Client: What is the target?

Consultant: It is acyl carrier protein from Nakaseomyces. The site is a mostly helical, acid-rich surface with some hydrophobic side chains.

Client: Here is the target sequence: MFSRLVPRLATRALIPSTVIARPMLVTPMLMRQYSVKSKDEISQKLIEVVKNFVKGESSQNVTADSKFHKDLGLDSLDTVELIVSIEEEFDTEIPDDVADRLTSIRETIDYLASQKN

And here is the starting nanobody: QVQLVESGGGLVQPGGSLRLSCAASGSDISESNNGWYRQAPGKQRELVAHIVSSYRIIYADSVKGRFTISRDNAKNTVYLQMNSLKPEDTAVYYCNERQFIRLGYGGYGGILYESWGQGTQVTVSS

Co-folded model of the target and the binder:
């Protein structure tokens, strides 16, 4: 076995005994076959990423206009972790000065749409 | 199992410097998010600095420009360099490690693994 991930819902970790290695196959990217070509596609995908990130009560209110702190209760560490997750999901890089000013899903959609090439 | 051991706390005069160390075992800090929190008496624990990825770092506004977080992957150790210390920096400083592992490709949930050290006292007084 080449991955030892033991996934559980996000919770306060007590003593993790394993660390998952990255998938050893590059095929996961190919299986997705994602082409992020429109704001609608970006919006749908981004909302899904954020819903999975926030889990629980906050995930029920995730919309394209949700603000990370005000509406979703994310603090600054949460927001940076979310941005890293977004970079991974969209296979892109968000510069620090942009990341610092992204405060909502809408702003992130607009940024990602402006960066697709 | 992950273990985090802090060291380097102590008593220092205002304007002075300290360097905290957090030695990790049972995890690879190059693959996790590591940082520092602090808790003053009667207050809630608050974020001080955190490394989120190989290049993203967060600082609390109150410490920006004075504190620097870094890591040495070969020693599996995270550092907090604290300069220009003020009495309001007096607190117990805790090392923290977080790893958020996504479930599958589409992100249908995740697992947050989080570990804390025992804390090291920093006292800034004249």
């Amino acid at each position: 076995m080449f991955s030892r991930l033991v996934p559980r819902l996000a919770t306060r970790a007590l003593i993790p005994s394993t660390v998952i290695a990255r998938p050893m196959l590059v095929t996961p990217m190919l299986m997705r076959q994602y082409s992020v070509k429109s704001k609608d596609e970006i919006s749908q995908k981004l909302i899904e990423v954020v819903k999975n990130f926030v889990k629980g009560e906050s995930s029920q209110n995730v919309t394209a206009d949700s603000k990370f702190h005000k509406d979703l209760g994310l603090d600054s560490l949460d927001t940076v972790e979310l941005i890293v997750s977004i970079e991974e999901e969209f296979d892109t890089e968000i510069p620090d000065d942009v990341a610092d000013r992204l405060t909502s899903i809408r702003e992130t959609i607009d940024y990602l749409a402006s960066q697709k090439n | 199992q992950v273990q985090l051991v802090e060291s380097g706390g102590g008593l220092v005069q205002p304007g002075g410097s300290l360097r905290l160390s957090c030695a990790a075992s049972g995890s690879d800090i190059s693959e996790s998010n590591n940082g520092w929190y602090r808790q003053a008496p009667g207050k809630q624990r608050e974020l001080v600095a955190h490394i989120v990825s190989s290049y993203r770092i967060i600082y609390a506004d109150s410490v920006k420009g004075r504190f620097t977080i870094s890591r040495d992957n070969a020693k599996n150790t995270v550092y907090l360099q604290m300069n220009s210390l003020k009495p309001e920096d007096t607190a117990v400083y805790y090392c923290n490690e977080r790893q958020f592992i996504r479930l599958g490709y589409g992100g249908y949930g995740g697992i947050l693994y989080e570990s804390w050290g025992q804390g090291t006292q920093v006292t800034v007084s004249s």

Consultant: Numbering runs sequentially along each chain, not by an antibody scheme, and mutations are always in the binder. All structures and binding effects here are a model's predictions, not measurements.

Client: In CDR2, R56 touches target V80, forms salt bridges with E87 and D96, and hydrogen-bonds to the I94 backbone. Is R56Y a neutral change for binding?

Consultant: No, it is predicted to be detrimental, and the mutant has no reliable binding pose. Tyrosine presumably cannot replace a positive charge that engages two acids. The starting design remains the current lead.

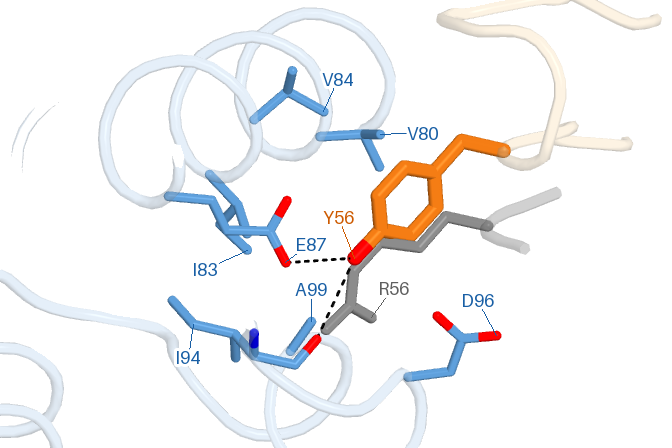
R56Y near target V80, E87, I94 and D96, with the old side chain gray, the new one orange and target residues blue. The close-ups each come from a single predicted structure, whose polar contacts are dashed; the description keeps to bonds found in a majority of the models.

Client: In CDR3, Y108 only grazes target E48 and N52. Could Y108F weaken the interaction?

Consultant: Unlikely; predicted binding stays similar, so it is not kept. F108 just brushes N52. The pose shifts, trading contacts with target F53 and E89 for one with V84.

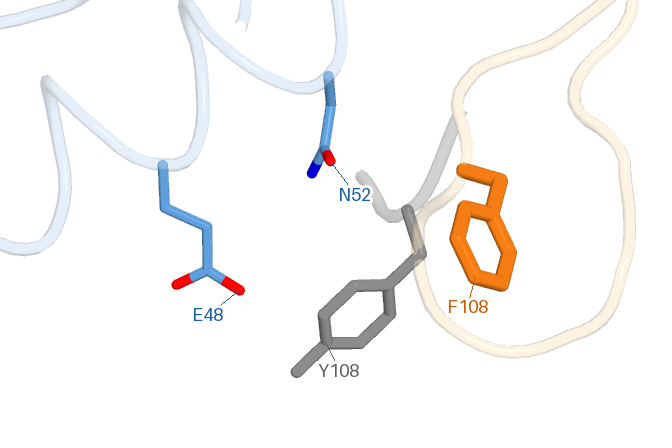
Y108F beside target E48 and N52.

Client: Y55 hydrogen-bonds to target E87, and F100 rests against target F53. Does Y55R+F100H make the binder less effective?

Consultant: No, far more effective in the model, and it becomes the current lead. In a shifted pose, R55 pairs with target E87 and E93, while H100 keeps the F53 contact and adds a hydrogen bond to E81. Both plausibly suit an acidic surface, but their contributions cannot be separated.

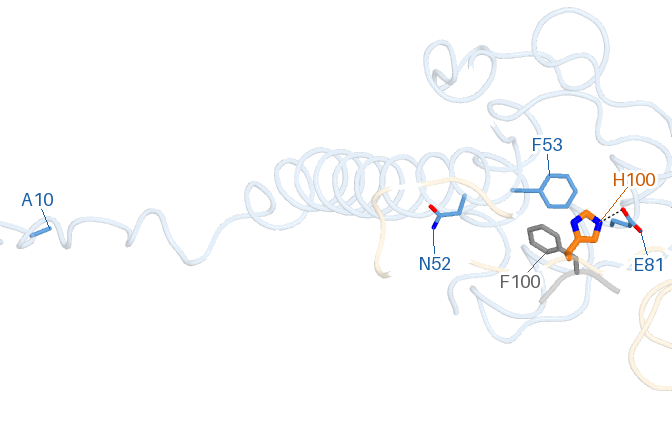
F100H with target N52, F53 and E81.

Client: In this lead, Y108 only skims target N52. Y108F would now impair recognition. True?

Consultant: Not true; predicted recognition improves, and the mutation is kept. F108 settles against target F53, E81, V84, S85 and E88, its backbone bonding to S85, though binder R55 loses its E93 salt bridge. The earlier pair of mutations may have made this seat accessible to the ring.

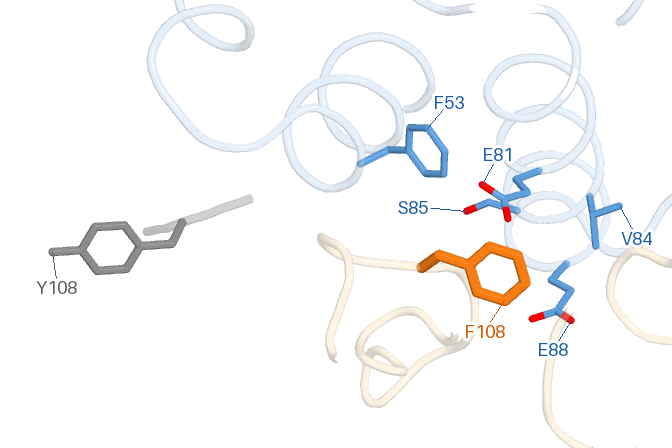
Y108F with target F53, E81, V84, S85 and E88, the old binder laid onto the new pose.

Client: R56 now also touches target V84, and the G107 backbone bonds to target E88. Is R56G+G107N neutral?

Consultant: No, it is predicted to be severely detrimental. G56 makes no lasting contact, N107 only grazes target E89, and the pose moves. Losing the arginine's network is a likely cause, though G107N may contribute.

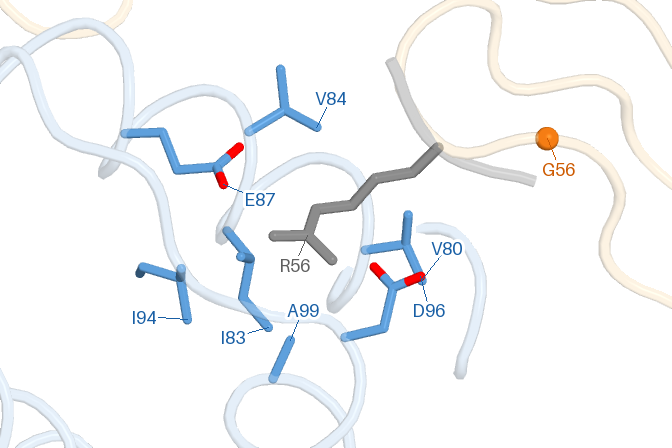
R56G with target V80, V84, E87, I94 and D96.

Client: H50 lies against target L77, and R56 holds target E87 and D96. Could H50N+R56D weaken the interaction?

Consultant: Yes, it likely weakens it greatly, and the model finds no convincing pose. Aspartate would probably repel the acids that arginine attracts. The effect of H50N alone is unknown.

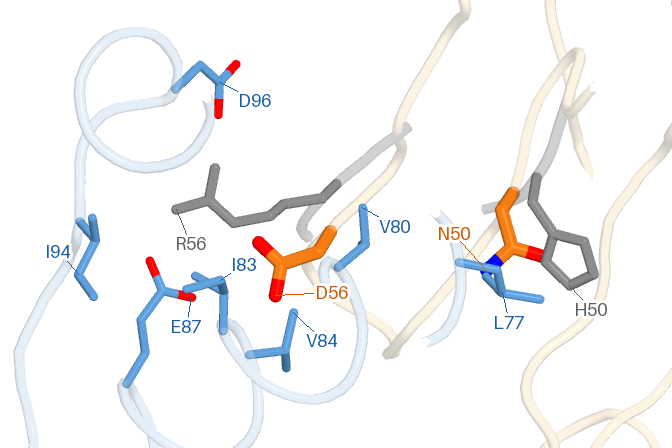
H50N+R56D near target L77, V80, E87 and D96.

Client: Given those contacts of H50 with target L77 and G107 with target E88, does H50R+G107L make the binder less effective?

Consultant: Yes, much less effective by prediction, with no dependable pose. Arginine may fit poorly against L77, or leucine may hinder a turn that needs glycine.

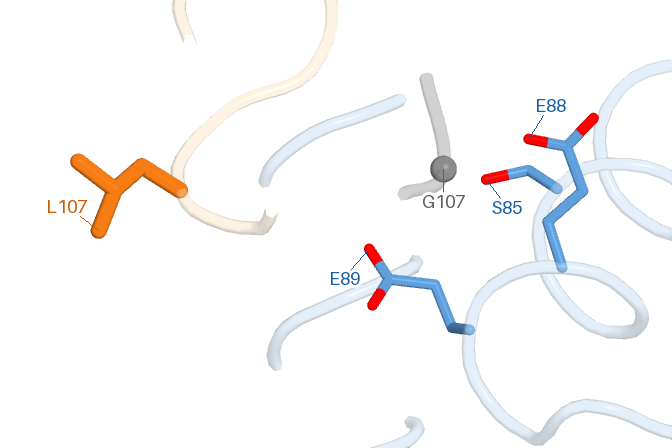
G107L near target S85, E88 and E89, the mutant laid onto the earlier design's pose.

Client: R55 forms salt bridges with target E87 and E88, and I58 touches target S76, L77 and V80. R55Q+I58P would impair recognition. True?

Consultant: Not true; predicted recognition stays about steady, and the current lead stands. Q55 has no persistent contact, P58 retains only V80, and CDR3 loses some contacts with target S85 and E88. The contacts do not explain this tolerance, but the charge at 55 seems dispensable here.

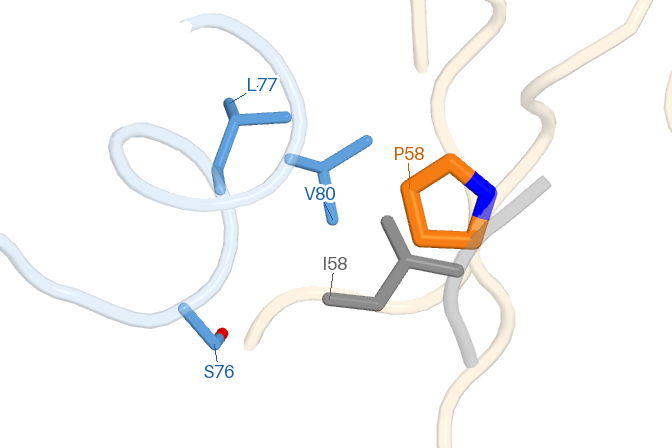
I58P with target S76, L77 and V80.

Client: Y105 has no stable contact, and G110 brushes target N52, F53 and K55. Is Y105G+G110P neutral?

Consultant: No, it is predicted to be beneficial and becomes the current lead. P110 rests on target K55, and the backbones of G105 and G107 bond to target E89, while CDR3 gives up contacts with E88. Glycine may let the loop curl around E89 while proline steadies it, but neither is tested alone.

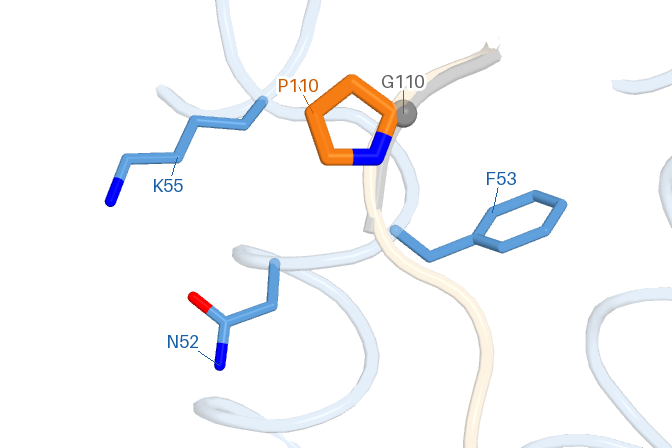
G110P beside target N52, F53 and K55.

Client: H100 touches target F53 and hydrogen-bonds to E81, while F108 sits among target F53, E81, V84 and S85. Could H100F+F108Y weaken the interaction?

Consultant: Unlikely; modelled binding stays similar, and the current lead is unchanged. Both rings keep their packing, although the hydrogen bond from 100 disappears. That suggests ring packing matters most, and that the established seat at 108 tolerates a hydroxyl.

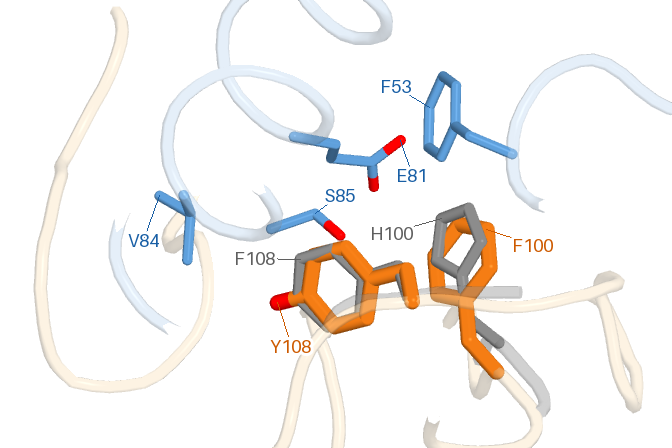
H100F+F108Y with target F53, E81, V84 and S85.

Client: In CDR1, N33 hydrogen-bonds to target E81, and in CDR3 the G106 backbone bonds to target E89. Does N33Q+G106R make the binder less effective?

Consultant: Yes, less effective in the prediction. Q33 hardly reaches E81, and R106 bonds to the target E88 backbone instead of E89. Both positions may depend on a close fit that longer side chains upset.

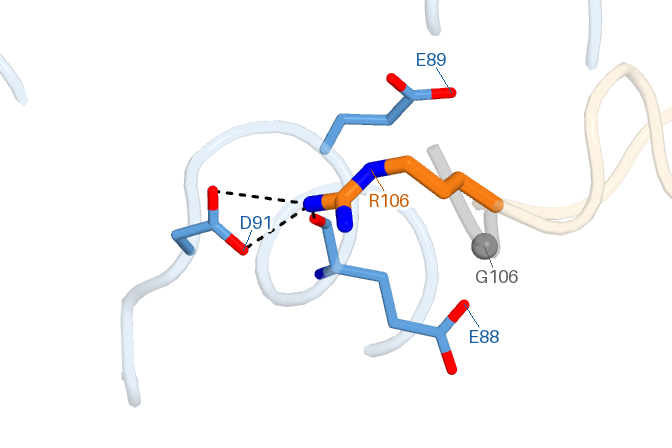
G106R near target E88, E89 and D91.

Client: R55 contacts target V84, E87 and E88. R98 leans on target L77 and forms salt bridges with D78 and E81. R55S+R98D would impair recognition. True?

Consultant: True, predicted recognition is badly impaired, with no trustworthy pose. Since glutamine at 55 is tolerated in an earlier mutant, the likelier cause is R98D, which sets a negative charge against two target acids.

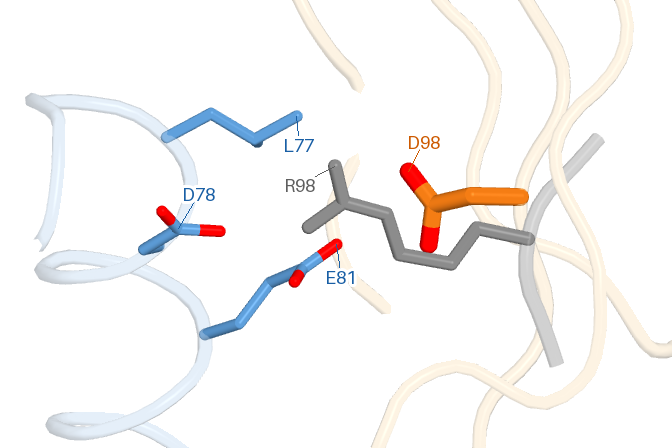
R98D with target L77, D78 and E81.

Client: H100 sits against target F53 and E81, hydrogen-bonding to the latter. Is H100K neutral?

Consultant: No, it is predicted to be strongly detrimental. K100 still touches both and even forms a salt bridge with E81, while binder R55 loses target V84 and E88. The contacts hardly account for so large a drop. As histidine and phenylalanine both serve, this spot probably prefers a flat ring to a flexible, charged chain.

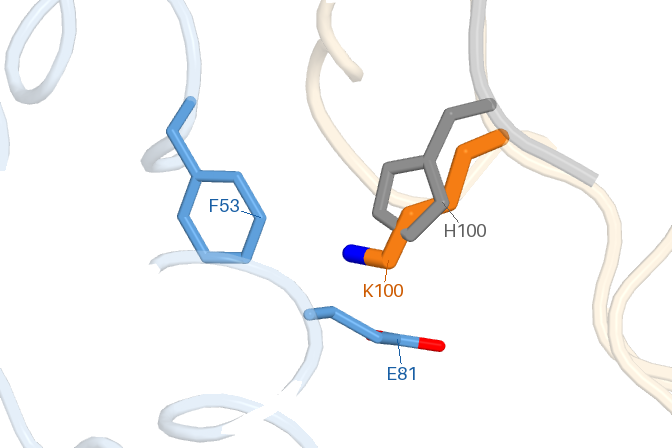
H100K with target F53 and E81.

Client: S53 grazes target V84, and R56 links target V80, V84, E87, I94 and D96. Could S53I+R56L weaken the interaction?

Consultant: Yes, the model suggests it does. I53 only brushes target E88, and L56 keeps just V84. Neighboring binder residues also lose target V80 and S76 contacts. Hydrophobic bulk seems a poor substitute for the arginine's polar bonds, though S53I may share the blame.

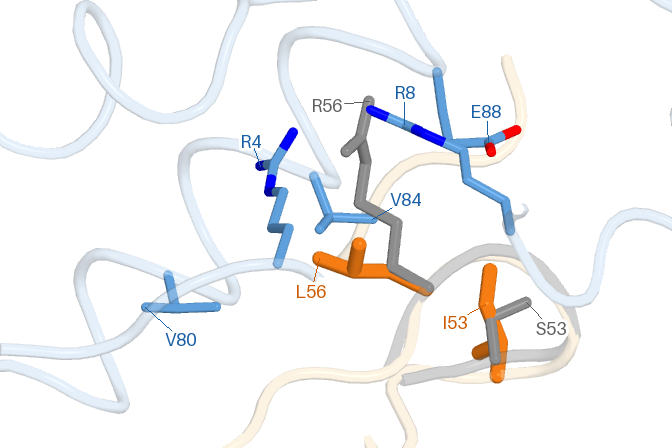
S53I+R56L with target V80, V84 and E88, the old binder laid onto the new pose.

Client: I101 makes no lasting contact, while F108 nestles against target F53, E81, V84 and S85. Does I101Y+F108R make the binder less effective?

Consultant: Yes, far less effective as modelled. Y101 does not engage the target either. R108 gains a salt bridge with target E88 but lets go of F53 and E81. The new charge probably cannot repay the lost aromatic packing, although Y101 could also disturb the loop.

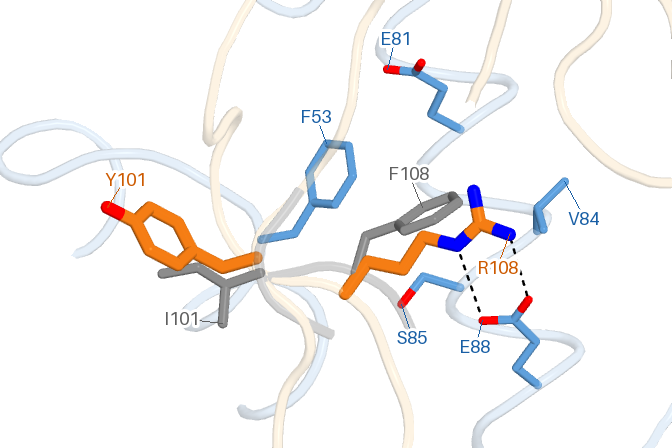
I101Y+F108R with target F53, E81, V84, S85 and E88.

Client: The G105 backbone bonds to target E89, and G109 skims target N52 and F53. G105N+G109K would impair recognition. True?

Consultant: True, predicted recognition falls sharply. K109 lies against N52, but the pose shifts and both N105 and binder G107 lose their hold on E89. Added side chains may distort this glycine-rich turn.

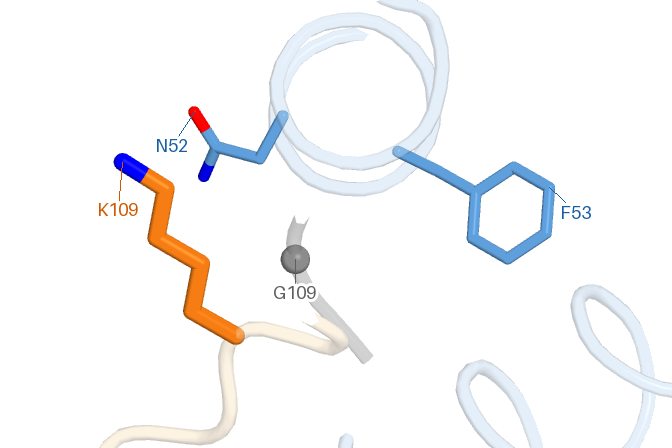
G109K beside target N52 and F53.

Client: Which design is best overall?

Consultant: The one carrying Y55R+F100H+Y105G+Y108F+G110P. It is predicted to bind far better than the starting design, with a confidently modelled interface.

Its sequence is: QVQLVESGGGLVQPGGSLRLSCAASGSDISESNNGWYRQAPGKQRELVAHIVSSRRIIYADSVKGRFTISRDNAKNTVYLQMNSLKPEDTAVYYCNERQHIRLGGGGFGPILYESWGQGTQVTVSS

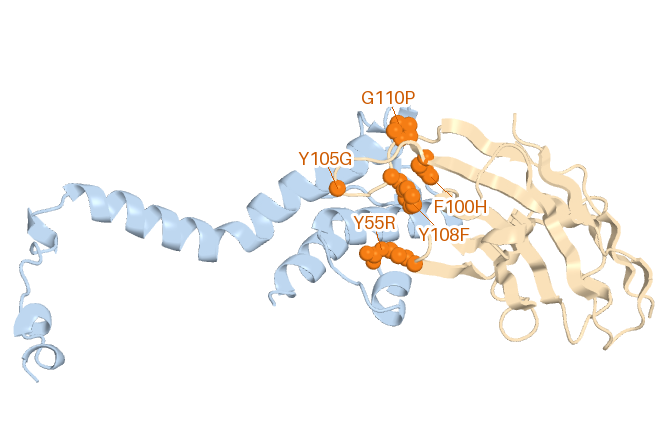
The whole final complex, with the target pale blue, the binder pale orange and the side chains that differ from the start as orange spheres.

Client: So what does this target want from a binder?

Consultant: The predictions favor two arginine anchors: binder R56 against target E87, D96 and the I94 backbone, and binder R98 against target D78 and E81. They favor rings beside target F53, with histidine or phenylalanine at binder 100 and phenylalanine or tyrosine at 108. Glycines at binder 105 to 107 offer their backbone to target E89, with binder P110 resting on target K55.

Binder N33 adds a hydrogen bond to target E81, and binder H50 and V52 cover the hydrophobic strip of target L77, V80 and V84. Binder positions 55 and 58 appear more forgiving.

The predictions argue against replacing the anchors, especially with acids, and against adding bulk to the glycine turn. They also discourage swapping either ring for a positive charge: even on this acidic surface, an extra salt bridge does not guarantee a better design.